The target is a DUF3006 family protein from Adlercreutzia, or possibly one domain of it. Its site is mostly helical and mixes hydrophobic side chains with glutamates and arginines.

Target sequence: MVLWGNIHGMDETNIIRDTLLEELERNERSQVIYAREIAVLPRGSVTVRMRAGHPYCYLKFREGDKVITQYVGPEEKVGDELRGNVERRRSLQDVLKRLRREHAFIEKALGRKHEA

The starting design was a 75-residue minibinder that laid two helices across this site: QTAKERLLKLLMKDFEEGPRILKRLIKAFKEYGVDNPDAQELVKSLKERSKEHAKVIEEFAEEIKKEEEEKKKKQ

The predicted pose of the binder on its target:
């Protein structure tokens, strides 16, 4: 159960420790990449509203207790791209969550203290 | 979309490094007799993330290709 922590204090396991450090650095670079892409993707859900007989796309999301509806553009111009980007944001968030879980696991293996 | 292409290039490089690091780790675990549930779980997790990472890369590449085709049609 605590066998994991013994790796960080053993000289004969330098290659294991170096490899875990390399993976930790790779993980951190990946997290930066995914976080940056998430930050530029639209949050919330897509809503279509008819205005004077023409469909327009909006993003709907919560901000505290308020529901915000933000205009994006005409359905025919932005609809498919907007829906794709909202879905991509969700997919990237799932990957980032897994990366963070792995990061914590590797830090424990290296004997680094993690703060909840 | 140069920024998106740069992100894809970084992701592809990172995806190529993953299997190398994993192979090295597995070999070292075997060489030094590290055979515990935590080590086994880490190896499994890294294998699973490689599959998810590949899917994200394919989605990025497809989106970039689609954007390039639309730019050519508008020219």
């Amino acid at each position: 159960m605590v066998l994991w922590g013994n790796i960080h204090g053993m000289d004969e396991t330098n290659i294991i420790r170096d490899t875990l450090l390399e993976e930790l650095e790779r993980n951190e670079r990946s997290q930066v990449i995914y976080a940056r892409e998430i930050a530029v993707l639209p949050r919330g859900s897509v809503t279509v509203r008819m205005r004077a007989g023409h469909p327009y796309c909006y993003l709907k999301f919560r901000e505290g207790d308020k529901v915000i509806t933000q205009y994006v553009g005409p359905e025919e111009k932005v609809g498919d791209e907007l829906r794709g980007n909202v879905e991509r944001r969700r997919s990237l968030q799932d990957v980032l969550k897994r990366l963070r879980r792995e990061h914590a696991f590797i830090e424990k293996a290296l004997g680094r203290k993690h703060e909840a | 979309q140069t920024a998106k292409e740069r992100l894809l290039k970084l992701l592809m490089k990172d995806f190529e490094e993953g299997p190398r690091i994993l192979k090295r780790l597995i070999k070292a675990f075997k060489e030094y007799g590290v055979d515990n549930p935590d080590a086994q779980e880490l190896v499994k997790s890294l294998k699973e993330r490689s599959k998810e990472h590949a899917k994200v890369i394919e989605e990025f590449a497809e989106e970039i290709k689609k954007e390039e085709e639309e730019k050519k049609k508008k020219q």

All structures and effects described here were predicted by modelling, and none was checked by experiment. Each variant made a single change to the running best, initially the starting design.

E63L replaced a binder glutamate in helix 2 that formed a salt bridge with target R88. Predicted affinity held level, and the change was not kept. The leucine found no steady partner, so this bridge appeared dispensable.

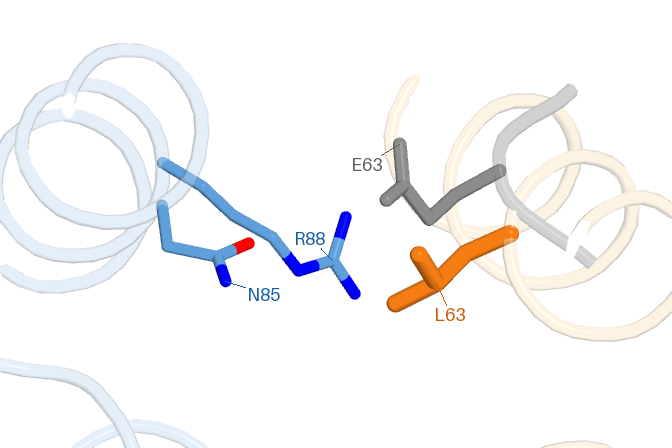
E63L near target N85 and R88, with the old side chain gray, the new one orange and target residues blue. Throughout, dashed lines are the polar contacts of just the one model drawn; the text counts only contacts that most of the models share.

A39W enlarged a helix 2 alanine that rested against target W4. Predicted affinity fell sharply, and alanine stayed. The variant could not be placed on the target with confidence, probably because this spot had no room for an indole ring.

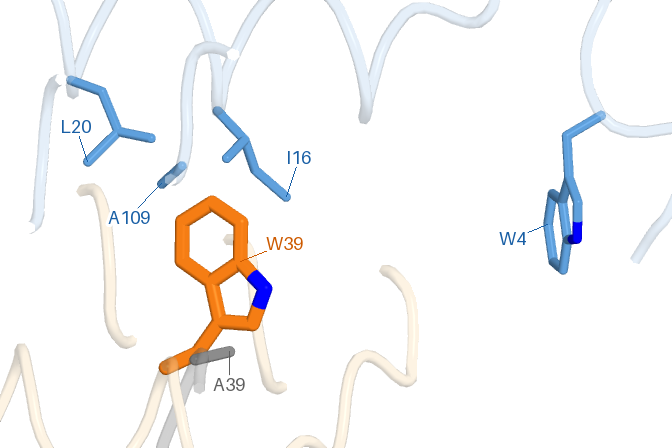
A39W with target W4, I16, L20 and A109.

E59T altered a helix 2 glutamate that only grazed target R88. The predicted effect was neutral, and the running best stood. Threonine stayed just as peripheral, though neighbouring binder F60 lost its packing on R88.

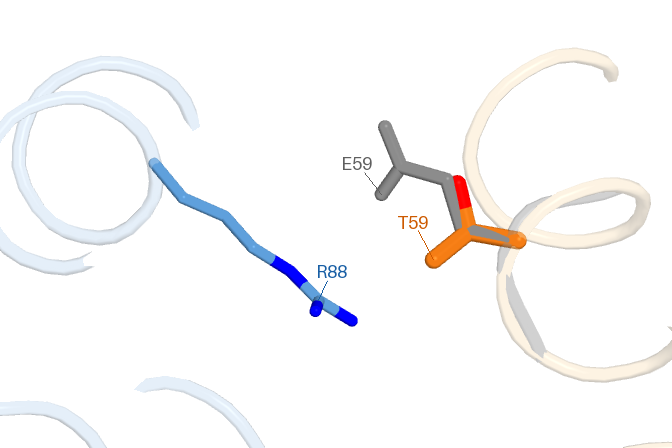
E59T near target R88, with the old binder laid onto the new pose.

L11A trimmed a helix 1 leucine that packed against target I33 and Y34. The variant matched the running best in silico and was set aside. Alanine hardly reached I33, suggesting that the leucine's packing contributed little.

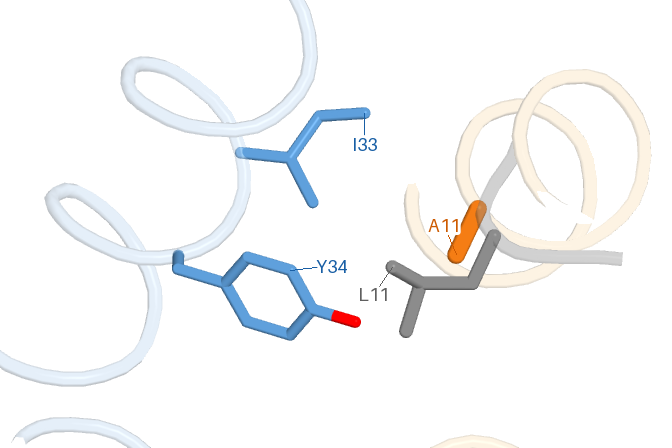
L11A with target I33 and Y34.

L46H exchanged a helix 2 leucine lying against target E23. It was predicted to impair binding severely and was dropped. Histidine kept that contact and added a hydrogen bond to E23, but binder D14 stopped packing on target R26, and binder L42 on target W4. A rigid, polar ring may have fitted poorly enough to unsettle the surrounding interface.

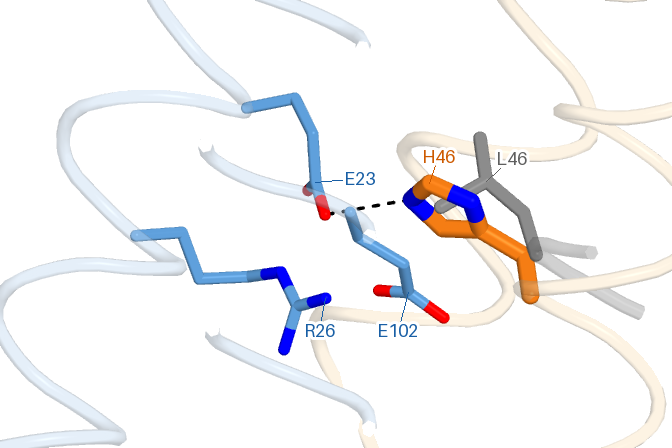
L46H with target E23, R26 and E102.

G18E added a side chain to helix 1 where glycine had just brushed target R26. The predicted effect was strongly negative, so glycine remained. The glutamate formed a salt bridge with R26, yet binder D14 lost its backbone hydrogen bond to that arginine, and binder R24 and A28 lost contacts with target T19 and I16. Glycine probably let the helix lie close in a way the added bulk prevented.

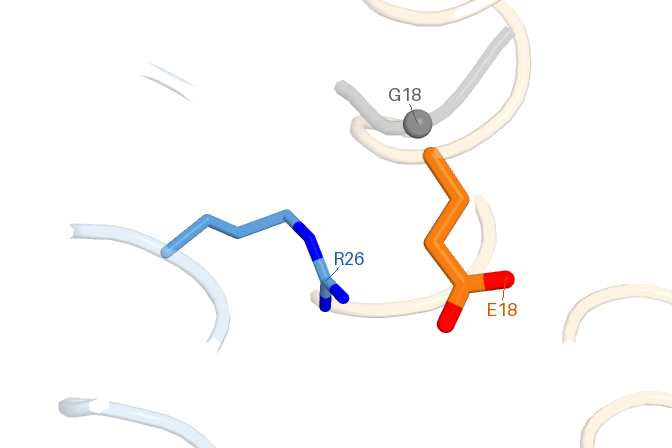
G18E beside target R26.

F60E put a charge in place of a helix 2 ring that packed on target E37 and R88. Predicted affinity barely moved, and the change was not adopted. The glutamate took over the R88 salt bridge from binder E63 while sitting near the like charge of E37, so gains and losses may have cancelled.

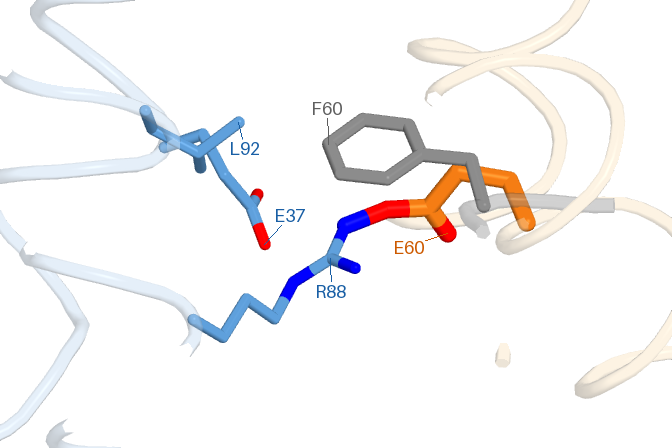
F60E with target E37, R88 and L92.

L42F swapped a helix 2 leucine that contacted target W4 and I106. The variant outperformed the starting design in silico and became the running best. Phenylalanine gave up W4 but packed on target L20, E102, F105 and I106, while binder V34 picked up W4 and binder S45 gained a hydrogen bond to target R98. The larger ring likely filled this mostly hydrophobic patch more completely.

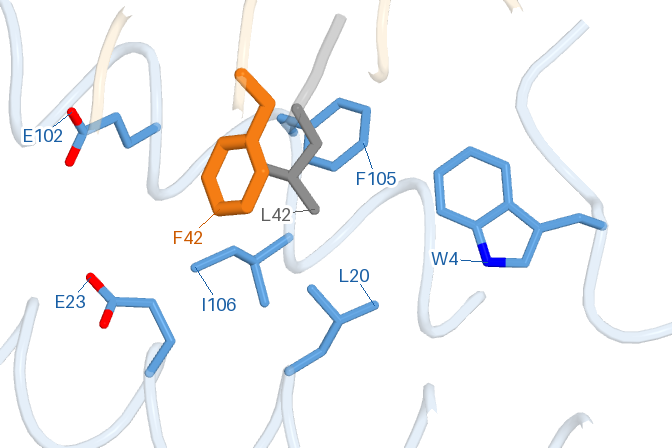
L42F among target W4, L20, E23, E102, F105 and I106.

F29R replaced a helix 1 phenylalanine that lay against target W4 and I16. Predicted affinity dropped steeply, and the change was discarded. No reliable bound arrangement emerged, consistent with the cost of forcing a charge against nonpolar side chains.

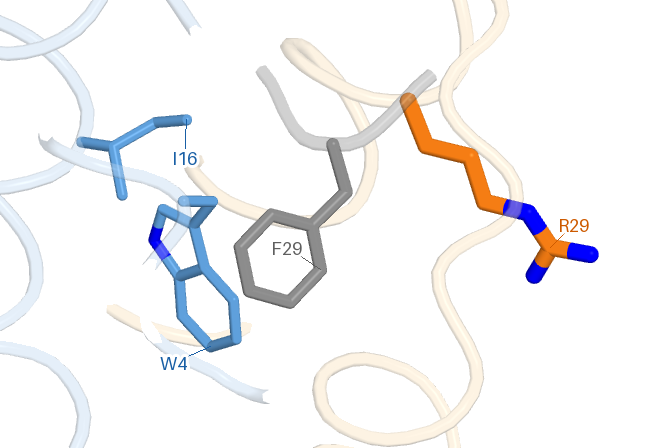
F29R near target W4 and I16, with the variant laid onto the earlier design's pose.

E48R reversed the charge of a helix 2 glutamate that packed on target R98. It made no clear difference to predicted binding and was left out. Arginine still packed there despite the like charge, although binder S45 and R49 lost their R98 contacts. The position seemed tolerant of either charge.

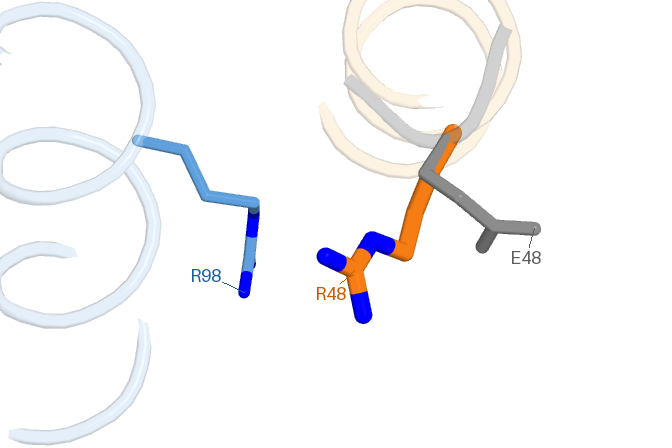
E48R beside target R98.

D14T changed a helix 1 aspartate that had packing and a backbone hydrogen bond with target R26, plus a salt bridge with target R29. The predicted effect was positive, and the change joined L42F in the running best. Threonine preserved the R26 contacts and hydrogen-bonded to R29, and binder E17 now packed on R26. A neutral polar group may have sufficed here while costing less to remove from water.

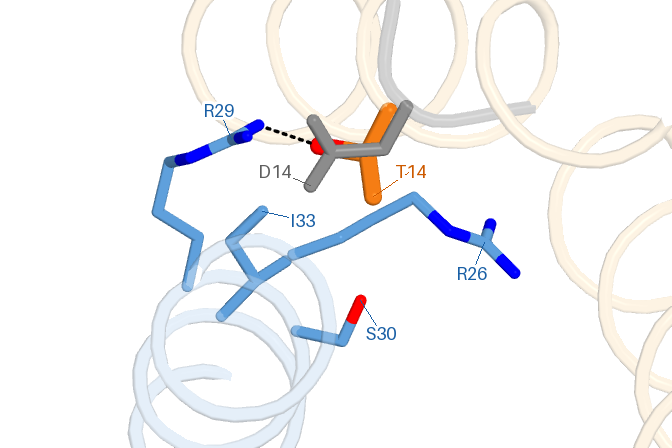
D14T with target R26, R29, S30 and I33.

H53E replaced a helix 2 histidine that by then only skimmed target R26, S30 and Y34. Predicted affinity rose, and this variant became the running best. Glutamate packed against Y34 and hydrogen-bonded to it, and binder F29 regained a contact with target W4 that had lapsed with D14T. A carboxylate is a good acceptor for a tyrosine hydroxyl, which plausibly explained the gain.

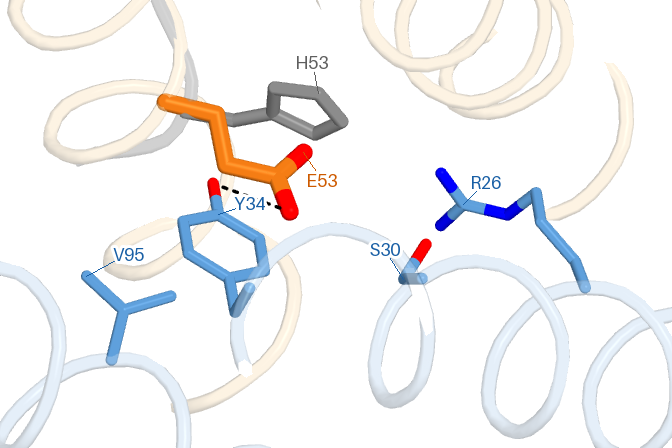
H53E with target R26, S30, Y34 and V95.

L11M returned to the helix 1 leucine that packed on target I33 and Y34. The variant underperformed in silico, so leucine was retained. Methionine held only I33, and binder F29 and A39 both lost target W4. Since alanine had been tolerated in an earlier background, the longer chain more likely cost something by shifting the fit than by losing Y34.

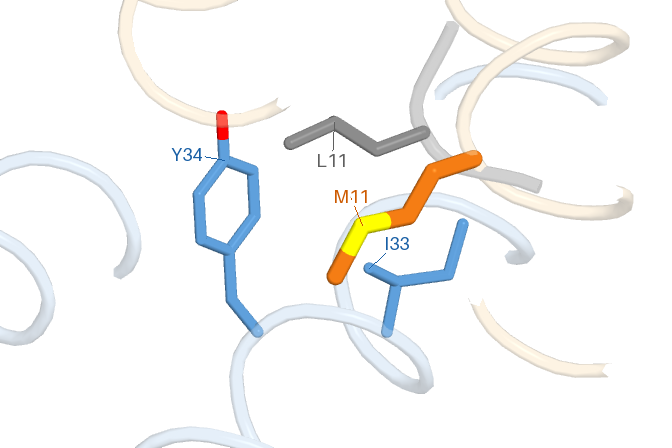
L11M with target I33 and Y34.

R24K substituted a helix 1 arginine that packed on target T19 and formed a salt bridge with target E22. Predicted binding was essentially unchanged, and arginine stayed. Lysine kept the bridge without the packing, suggesting that either cation could serve.

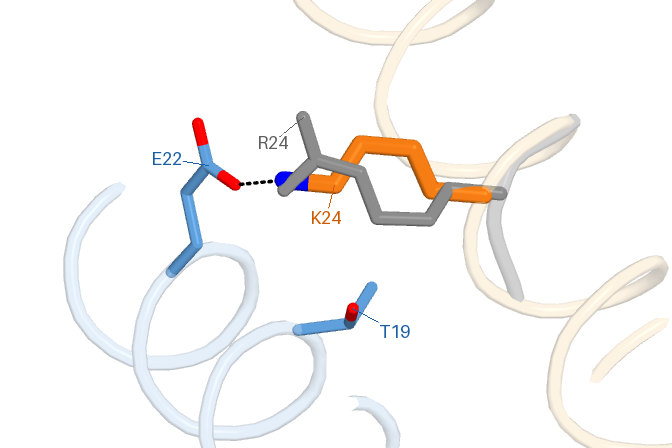
R24K with target T19 and E22.

F29V shrank the helix 1 ring that contacted target W4 and I16. It was predicted to impair binding greatly and was rejected. Valine touched W4 but no longer I16, and binder V34 also lost W4. Together with F29R, this suggested that the position needed both size and nonpolar character.

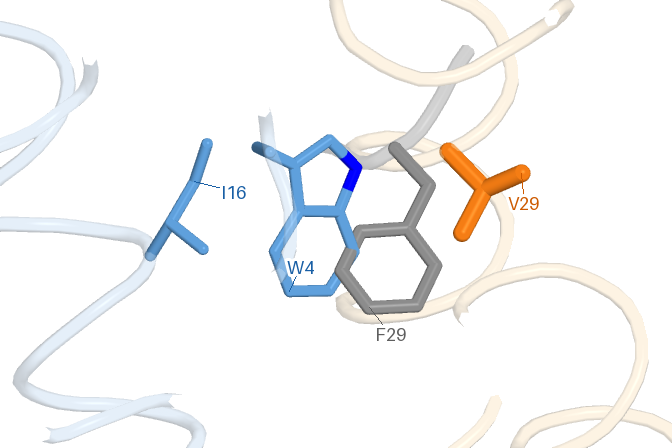
F29V with target W4 and I16.

E52N neutralized a helix 2 glutamate that packed against target R98 and formed a salt bridge with it. Predicted affinity fell, and the change was not carried forward. Asparagine only brushed target V95, and binder E53 lost its hydrogen bond to target Y34. The shorter, uncharged side chain was probably unable to hold R98.

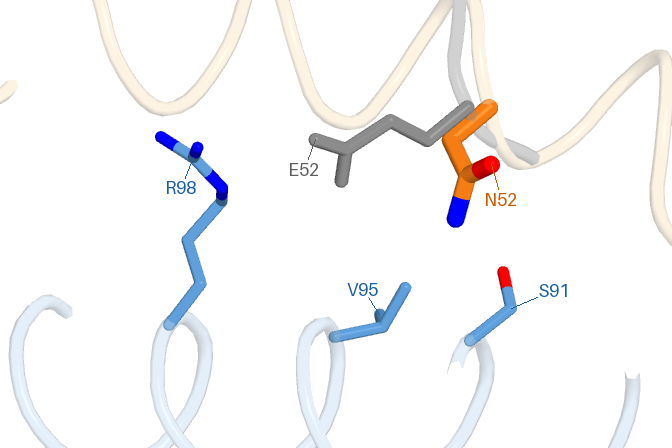
E52N with target S91, V95 and R98.

The best design overall combined L42F, D14T and H53E. It far outperformed the start in silico, with a confidently modelled interface: QTAKERLLKLLMKTFEEGPRILKRLIKAFKEYGVDNPDAQEFVKSLKERSKEEAKVIEEFAEEIKKEEEEKKKKQ

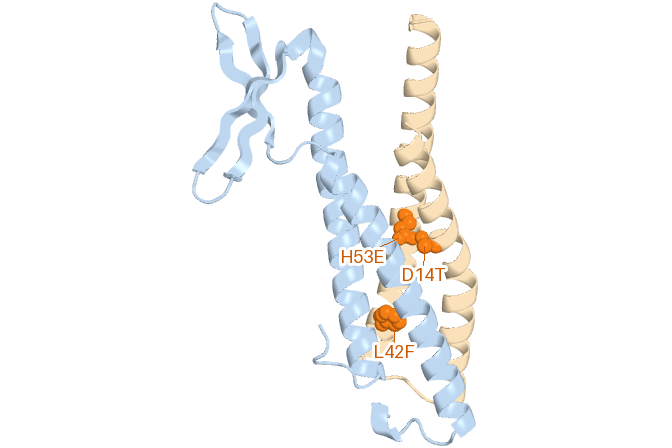
The final complex, with the target pale blue, the binder pale orange and side chains that differ from the start as orange spheres.

For this target, the predictions favored large aromatic side chains at two binder positions: F29 against target W4 and I16, and F42 against target F105 and I106. They also favored glutamate at binder 52 for target R98 and at 53 for target Y34, and a small neutral polar residue at 14 for target R26 and R29. Binder G18 and A39 were best left small, and L46 nonpolar. Binder positions 48, 59, 60 and 63 tolerated the changes tried, 24 accepted either arginine or lysine, and 11 accepted alanine but fared worse with methionine. The main things to avoid, by these predictions, were a charged or small residue at 29, the loss of the acid at 52, and added bulk or polarity in close-fitting spots, even when it brought a new salt bridge or hydrogen bond.